An arginine stands beside a patch of hydrophobic side chains on the helices of the flagellar protein FliT from Limnohabitans, the target here. The binder is a nanobody, numbered sequentially rather than by an antibody scheme. All structures and binding effects below are computed, not measured.

Target sequence: MPSQLIDYYRAIETTSSSMLESAKLGAWEAVIQSEGACAILISQLRHHSQNHALSIEDRHEKRRIMLQILRNDAQIRIMMDPWLEDLEKVMHGGNLVLN

Starting binder: QVQLQESGGGLVQAGDSLRLSCAASGRIPSNLAMGWFRQAPGKEREFVAASKLFSIIADSVKGRFTISRNNAKNTVYLQMNSLKPEDTAVYYCVALDFEPLFGDITESSVDYWGQGTQVTVSS

Predicted structure:
């Protein structure tokens, strides 16, 4: 159990980085599982942040982490969109919804 | 310049389901998420759901509402199940900042608002 608020941000960054590595390998089931893990961690973070604040140094680390997650998201989306288009043509005649 | 167009609102009975859609014209900046706010009569606009790489759902609708998207169509969907009269509101499609998704999400987090679509749930 993380004891500090910043540890949630670190866990989300780690999960996002693992998600990117899975995407690079074409391991799309693992990518989807990592998306679910991120959602759980973010829900936990939002709950815990109601009663806690980050120190000034932790706010700087949070900023770095947020930027890295956005970079990971951008790379994952570039790789995932072509795969989703191909799957869409096979499974649903041109329409697929993926969370 | 981004424009957001909602559809799928209407009048339904308590317990029914509805699916809202929102199509974005133009490219949503990469640092924004798509999602939904709602405003019940006499109330402030409140966050409902957002989707980017992951989904965030407001506690008041968790378990009943889900959010999904189709990136190729630049479209986000809100599936609303087990609707209650208190879900009656104007539902706004939004594009909002990424960072607030990890904490407090308020109207000031939103960069682009849709026109809104009315959902009315009668008892």
């Amino acid at each position: 159990m993380p004891s500090q608020l910043i540890d949630y941000y670190r866990a989300i960054e780690t999960t996002s980085s693992s998600m990117l590595e899975s995407a690079k390998l074409g391991a799309w089931e693992a990518v989807i599982q990592s998306e679910g893990a991120c959602a759980i961690l973010i829900s936990q973070l939002r709950h815990h942040s109601q009663n806690h604040a980050l120190s000034i140094e932790d706010r700087h680390e949070k900023r770095r982490i947020m930027l890295q997650i956005l970079r990971n998201d951008a790379q994952i989306r570039i790789m995932m969109d072509p795969w989703l288009e191909d799957l869409e043509k096979v499974m649903h005649g041109g329409n697929l919804v993926l969370n | 310049q981004v424009q957001l167009q909602e559809s799928g609102g209407g009048l339904v009975q308590a317990g029914d389901s509805l699916r809202l859609s929102c199509a974005a014209s133009g490219r949503i900046p990469s640092n924004l998420a798509m999602g939904w706010f709602r405003q019940a009569p006499g109330k402030e606009r409140e966050f409902v759901a957002a989707s980017k790489l992951f989904s965030i759902i407001a506690d008041s609708v968790k378990g009943r509402f889900t959010i999904s998207r189709n990136n190729a169509k630049n479209t986000v969907y809100l599936q609303m199940n087990s609707l209650k009269p208190e879900d009656t509101a104007v539902y706004y499609c939004v594009a909002l900042d990424f960072e607030p998704l990890f904490g407090d999400i308020t109207e000031s987090s939103v960069d682009y608002w849709g026109q809104g679509t009315q959902v009315t749930v009668s008892s």

Every swap is made in the binder, and each design is built on and compared with the reference, the best design so far.

## Design 1

F98G and G103E alter CDR3, where F98 rests on target M66, I69 and L70, and the G103 backbone hydrogen-bonds to target R46. The predicted call is greatly reduced binding. No reliable pose emerges, perhaps because a hydrophobic contact is lost or the loop is reshaped.

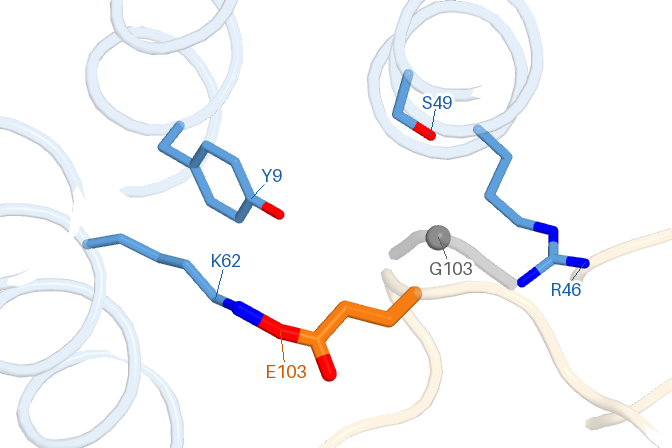
G103E near target Y9, R46, S49 and K62, with the old side chain gray, the new one orange and target residues blue. Only one of the repeated predictions is pictured each time, with dashes for its possible hydrogen bonds; a bond that most other predictions lack is treated as absent in the text.

## Design 2

L53F replaces a CDR2 leucine lying against target M19, D73 and I76, while F98W enlarges the ring on target M66, I69 and L70. The target is predicted to find this binder a tighter partner, and it becomes the reference. The pose shifts: W98 keeps those partners, F53 touches only D73, and binder E99 stops packing against target K62. Larger aromatics may bury more surface, but the contacts alone do not explain the gain.

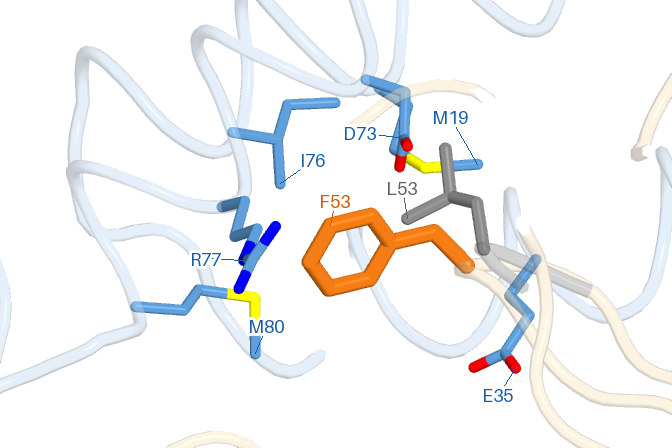
L53F near target M19, D73 and I76.

## Design 3

F53A, I56L and W98F change residues touching, respectively, target D73, the I42 and R46 pair, and the M66, I69 and L70 patch. The binder is expected to bind far less tightly. Its placement becomes uncertain, possibly because both aromatic positions shrink together.

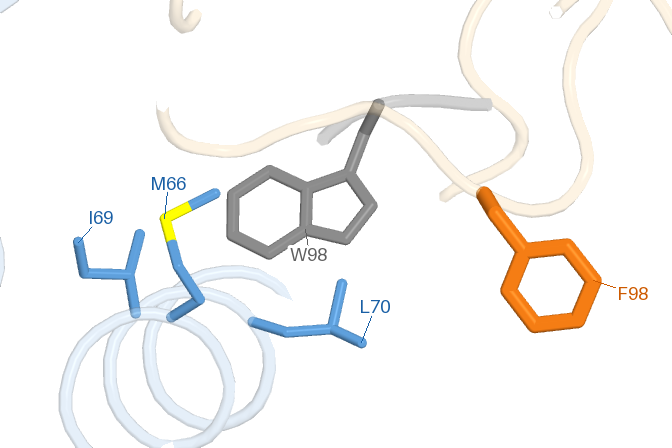
W98F, laid onto the earlier pose, with target M66, I69 and L70.

## Design 4

I28L and N31G alter CDR1, where I28 has no lasting contact and N31 grazes target L70; F53Y adds a hydroxyl to the ring against target D73. These swaps render the binder much less potent in predicted binding. With no dependable pose, an ill-suited hydroxyl and a loosened CDR1 are both possible causes.

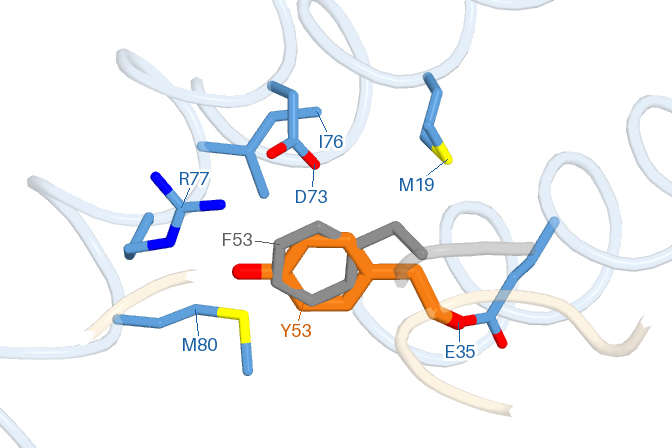
F53Y near target M19, E35 and D73.

## Design 5

S30A in CDR1 and P100D in CDR3 replace residues that only brush target L70 and R46, respectively. The computed effect on binding is favorable, and both enter the reference. A30 still brushes L70, D100 has no steady partner, and binder K62 loses a hydrogen bond to target S43. The contacts leave the gain unexplained, though replacing proline may let CDR3 settle differently.

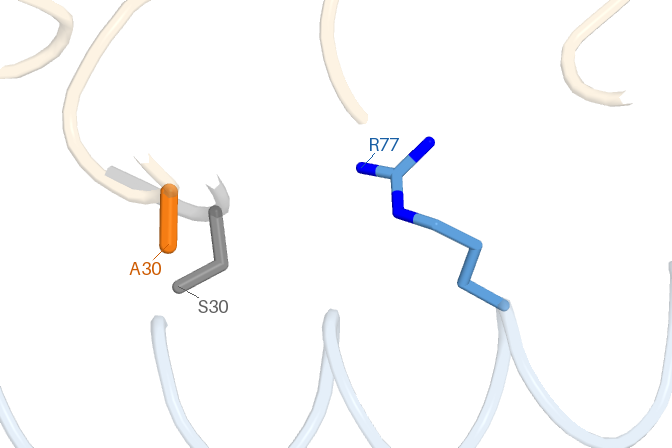
S30A with target R77.

## Design 6

L101Y, F102L and G103F rewrite the middle of CDR3. The L101 and G103 backbones hydrogen-bond to target R46, and F102 nestles among target Y9, I12, I42, L45 and M66. This variant is predicted to be far less able to bind, and no credible pose is found. Leucine may underfill the hydrophobic pocket while the new rings crowd its edge.

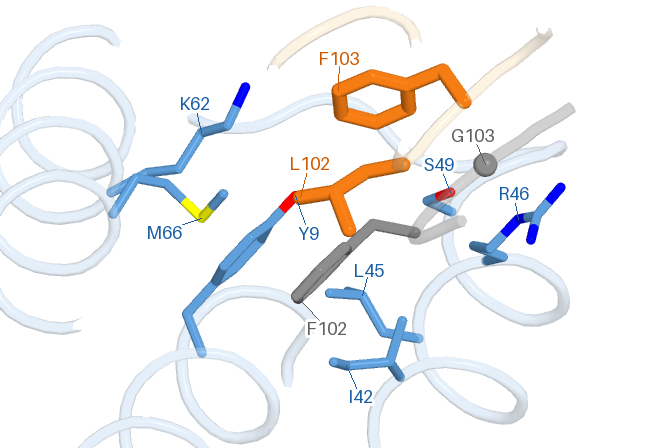
F102L and G103F near target Y9, I42, L45, R46 and M66.

## Design 7

F53W enlarges a ring that now contacts target M19, C38, I69 and D73. It comes with F54Y, at a CDR2 residue on target I42, and L101M, whose backbone bonds to target R46. The predicted call is reduced binding. In a shifted pose, Y54 adds A39 and M101 keeps the bond, but W53 loses C38 and I69, suggesting that tryptophan fits this recess poorly.

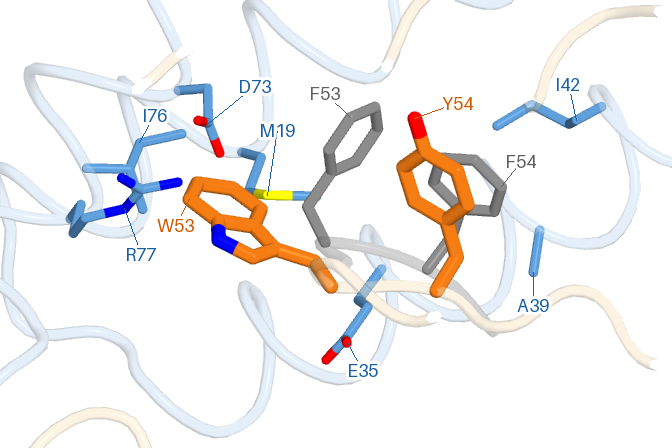
F53W and F54Y near target M19, A39, I42 and D73.

## Design 8

F54V and F102I put branched aliphatic groups in place of the rings on target I42 and in the Y9, I12, I42, L45 and M66 pocket. The target is expected to find this a much looser partner. V54 trades I42 for E35 and C38, I102 misses I12, and binder K52 loses its salt bridge to target D73. The smaller side chains probably cover the hydrophobic surface less well.

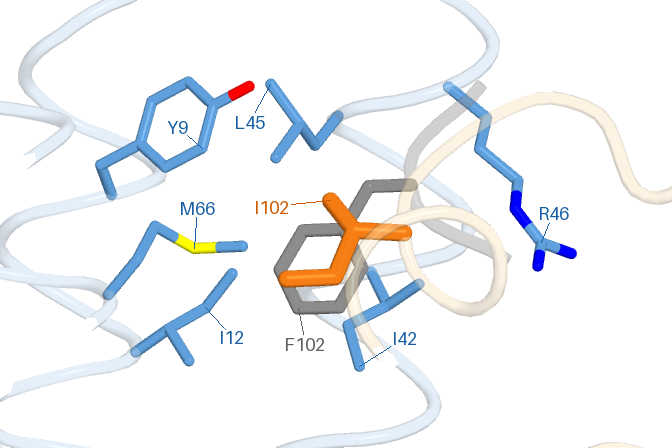
F102I among target Y9, I12, I42, L45 and M66.

## Design 9

L101N makes the residue backbone-bonded to target R46 polar, and F102W enlarges the ring in the neighboring pocket. The binder is expected to bind far less tightly. The model cannot place it with confidence; tryptophan may be too large, although the asparagine could also be responsible.

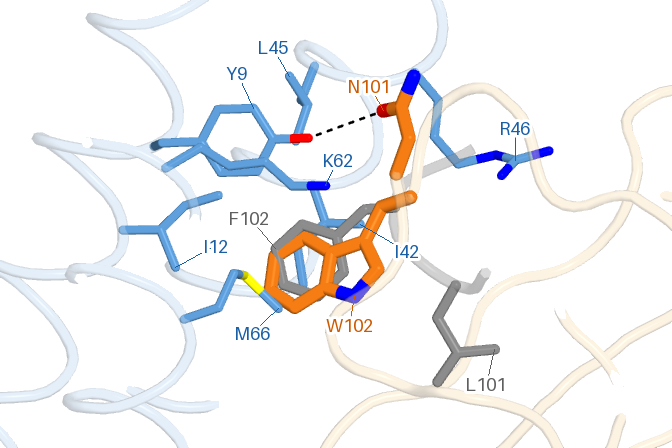
F102W and L101N near target I42, L45, R46 and M66.

## Design 10

S55G and I56W replace CDR2 residues that graze target A39 and rest on target I42, respectively, while F102Y adds a hydroxyl in the pocket. Together they render the binder much less potent in predicted binding. No trustworthy pose results. Burying a hydroxyl may be costly, but the CDR2 swaps cannot be excluded.

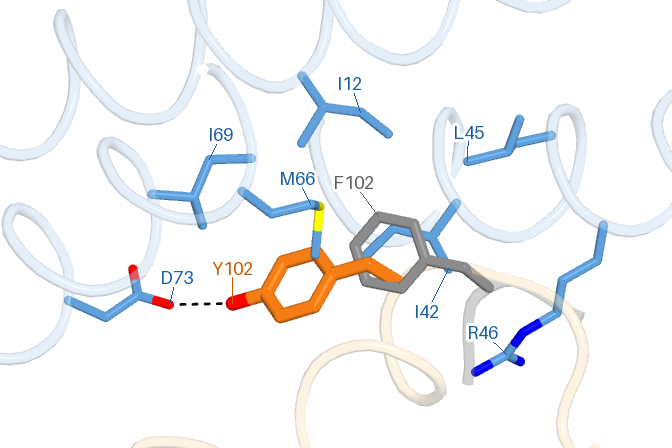
F102Y among target I12, I42, L45, M66 and I69.

## Design 11

F53V shrinks the residue against target M19, C38, I69 and D73, and L101F enlarges the one backbone-bonded to target R46. The computed effect is strongly unfavorable. F101 keeps that bond and binder F54 gains target C38. V53 forms a backbone hydrogen bond to target R77 but loses M19 and C38, and binder K52 loses its bridge to D73. Valine likely leaves the recess underfilled.

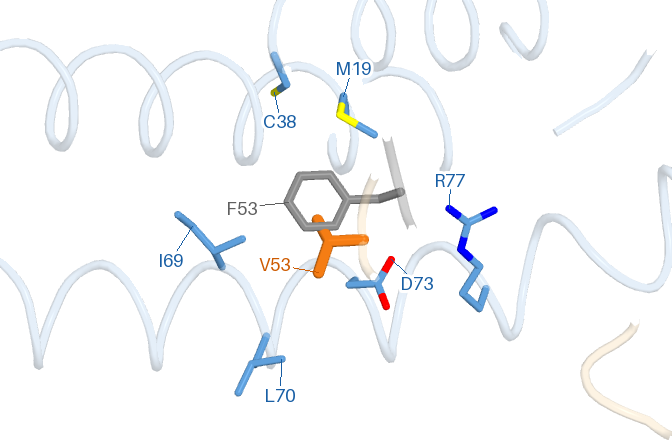
F53V near target M19, C38, I69, D73 and R77.

## Design 12

F54Y and I56K change two residues resting on target I42, and G103M adds a side chain where the backbone bonds to target R46. This variant is predicted to be better able to bind, and becomes the reference.

Y54 spans target E35, A39 and I42, K56 sits near the like-charged R46, and M103 skims Y9, R46 and S49. Binder F53 gains target I12, framework R19 pairs with target E88, and binder K52 trades its D73 bridge for packing on target L70, while binder F102 loses Y9. Broader CDR2 packing may outweigh the repulsion, but no swap is isolated, and F54Y also appears in the unfavorable design 7.

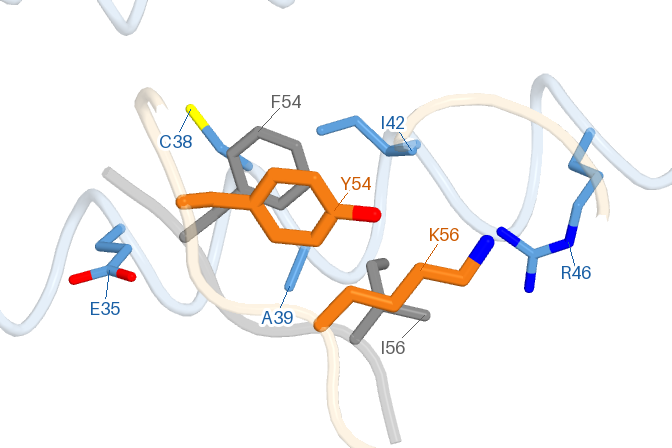
F54Y and I56K near target E35, A39, I42 and R46.

## Design 13

F53G removes the ring now surrounded by target I12, S16, M19, C38, I69 and D73, and M103V shortens a residue skimming target Y9, R46 and S49. The predicted call is sharply reduced binding. No convincing pose remains, most plausibly because the recess is emptied.

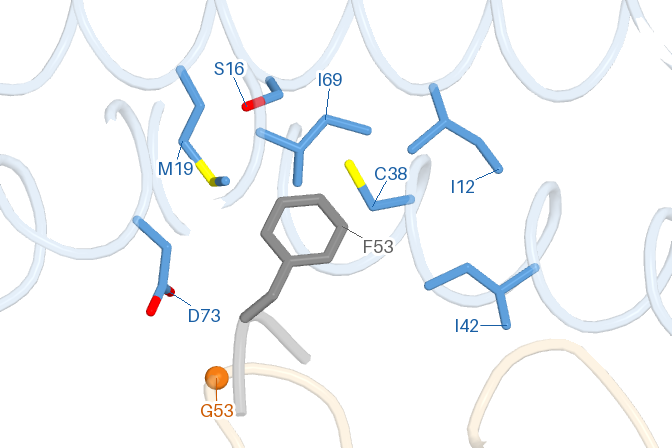
F53G among target I12, S16, M19, C38, I69 and D73.

## Design 14

Y54F and W98F restore the starting phenylalanines, at residues covering target E35, A39 and I42 and target M66, I69 and L70, respectively. The target is predicted to find this a looser partner. F54 loses E35 and F98 loses I69. Binder F102 regains target Y9, but binder K52 leaves L70 and F53 leaves S16 and M19. The larger pair seems to support wider packing in this background.

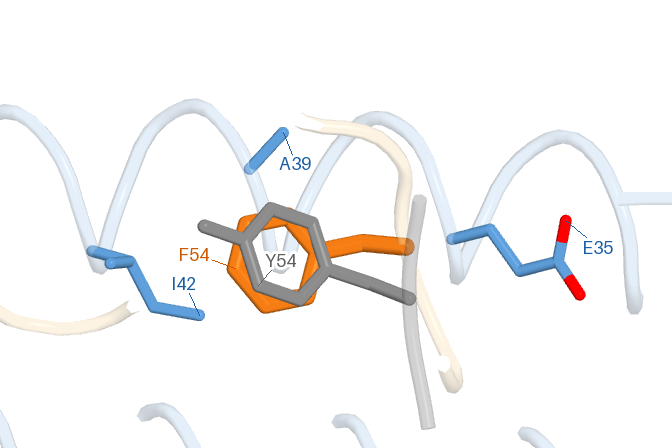
Y54F with target E35, A39 and I42.

## Design 15

E99N and D104S neutralize CDR3 acids: E99 pairs with target K62 and touches M66, while D104 pairs with target R46. The binder is expected to bind far less tightly. Its pose is unresolved, consistent with these salt bridges helping to position the loop.

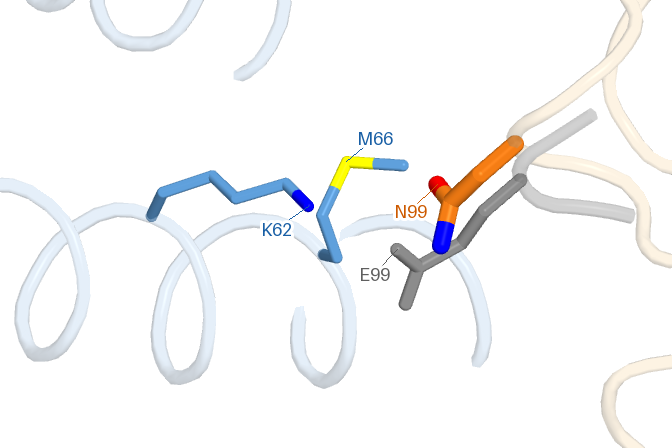
E99N, laid onto the earlier pose, with target K62 and M66.

## Design 16

F102I replaces the ring now on target I42 and M66, and D104N removes the charge paired with target R46. These swaps render the binder much less potent in predicted binding. I102 keeps both partners and bonds to R46 through its backbone, but N104 has no stable contact. Binder R19, K52 and F53 lose target E88, L70 and I12, respectively. The missing salt bridge and smaller side chain may both contribute.

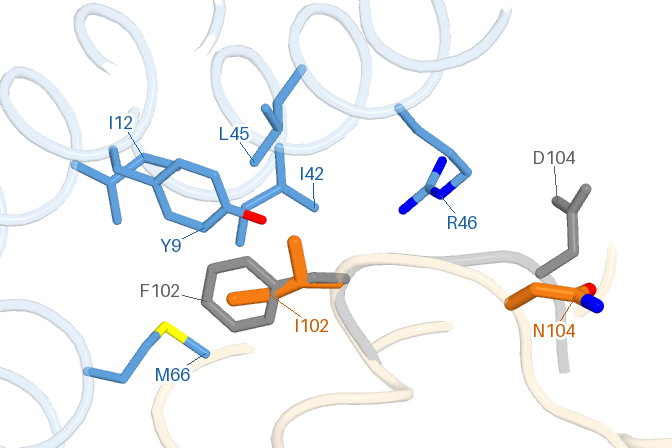
F102I and D104N near target I42, L45, R46 and M66.

## The final design

Design 12 is the best overall, with a confidently modelled interface and predicted binding far better than the start. It carries S30A, L53F, F54Y, I56K, F98W, P100D and G103M.

Final binder: QVQLQESGGGLVQAGDSLRLSCAASGRIPANLAMGWFRQAPGKEREFVAASKFYSKIADSVKGRFTISRNNAKNTVYLQMNSLKPEDTAVYYCVALDWEDLFMDITESSVDYWGQGTQVTVSS

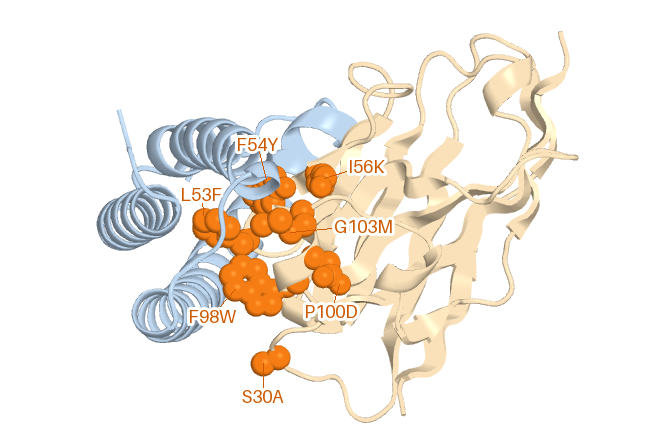
The final complex, with the target pale blue, the binder pale orange and side chains that differ from the start as orange spheres.

## What the target wants

The predictions favor a core of aromatic binder residues on the target's helices: F53 in the recess around M19, C38 and I69, Y54 across E35, A39 and I42, W98 on M66, I69 and L70, and F102 against I42 and M66. Around this core they favor acids at binder positions 99 and 104, facing target K62 and R46. The framework also takes part in the model, with binder R19 pairing with target E88, binder R69 with target D73, and binder N71 touching target R77 and D81, though none of these is varied.

They argue against neutralizing the CDR3 acids or replacing F53 or F102, since smaller residues, tyrosine and tryptophan at either position all appear only in weaker predicted binders. Every design combines swaps, so these preferences are inferences, and a carried swap such as K56, beside a like charge, need not be helpful in itself.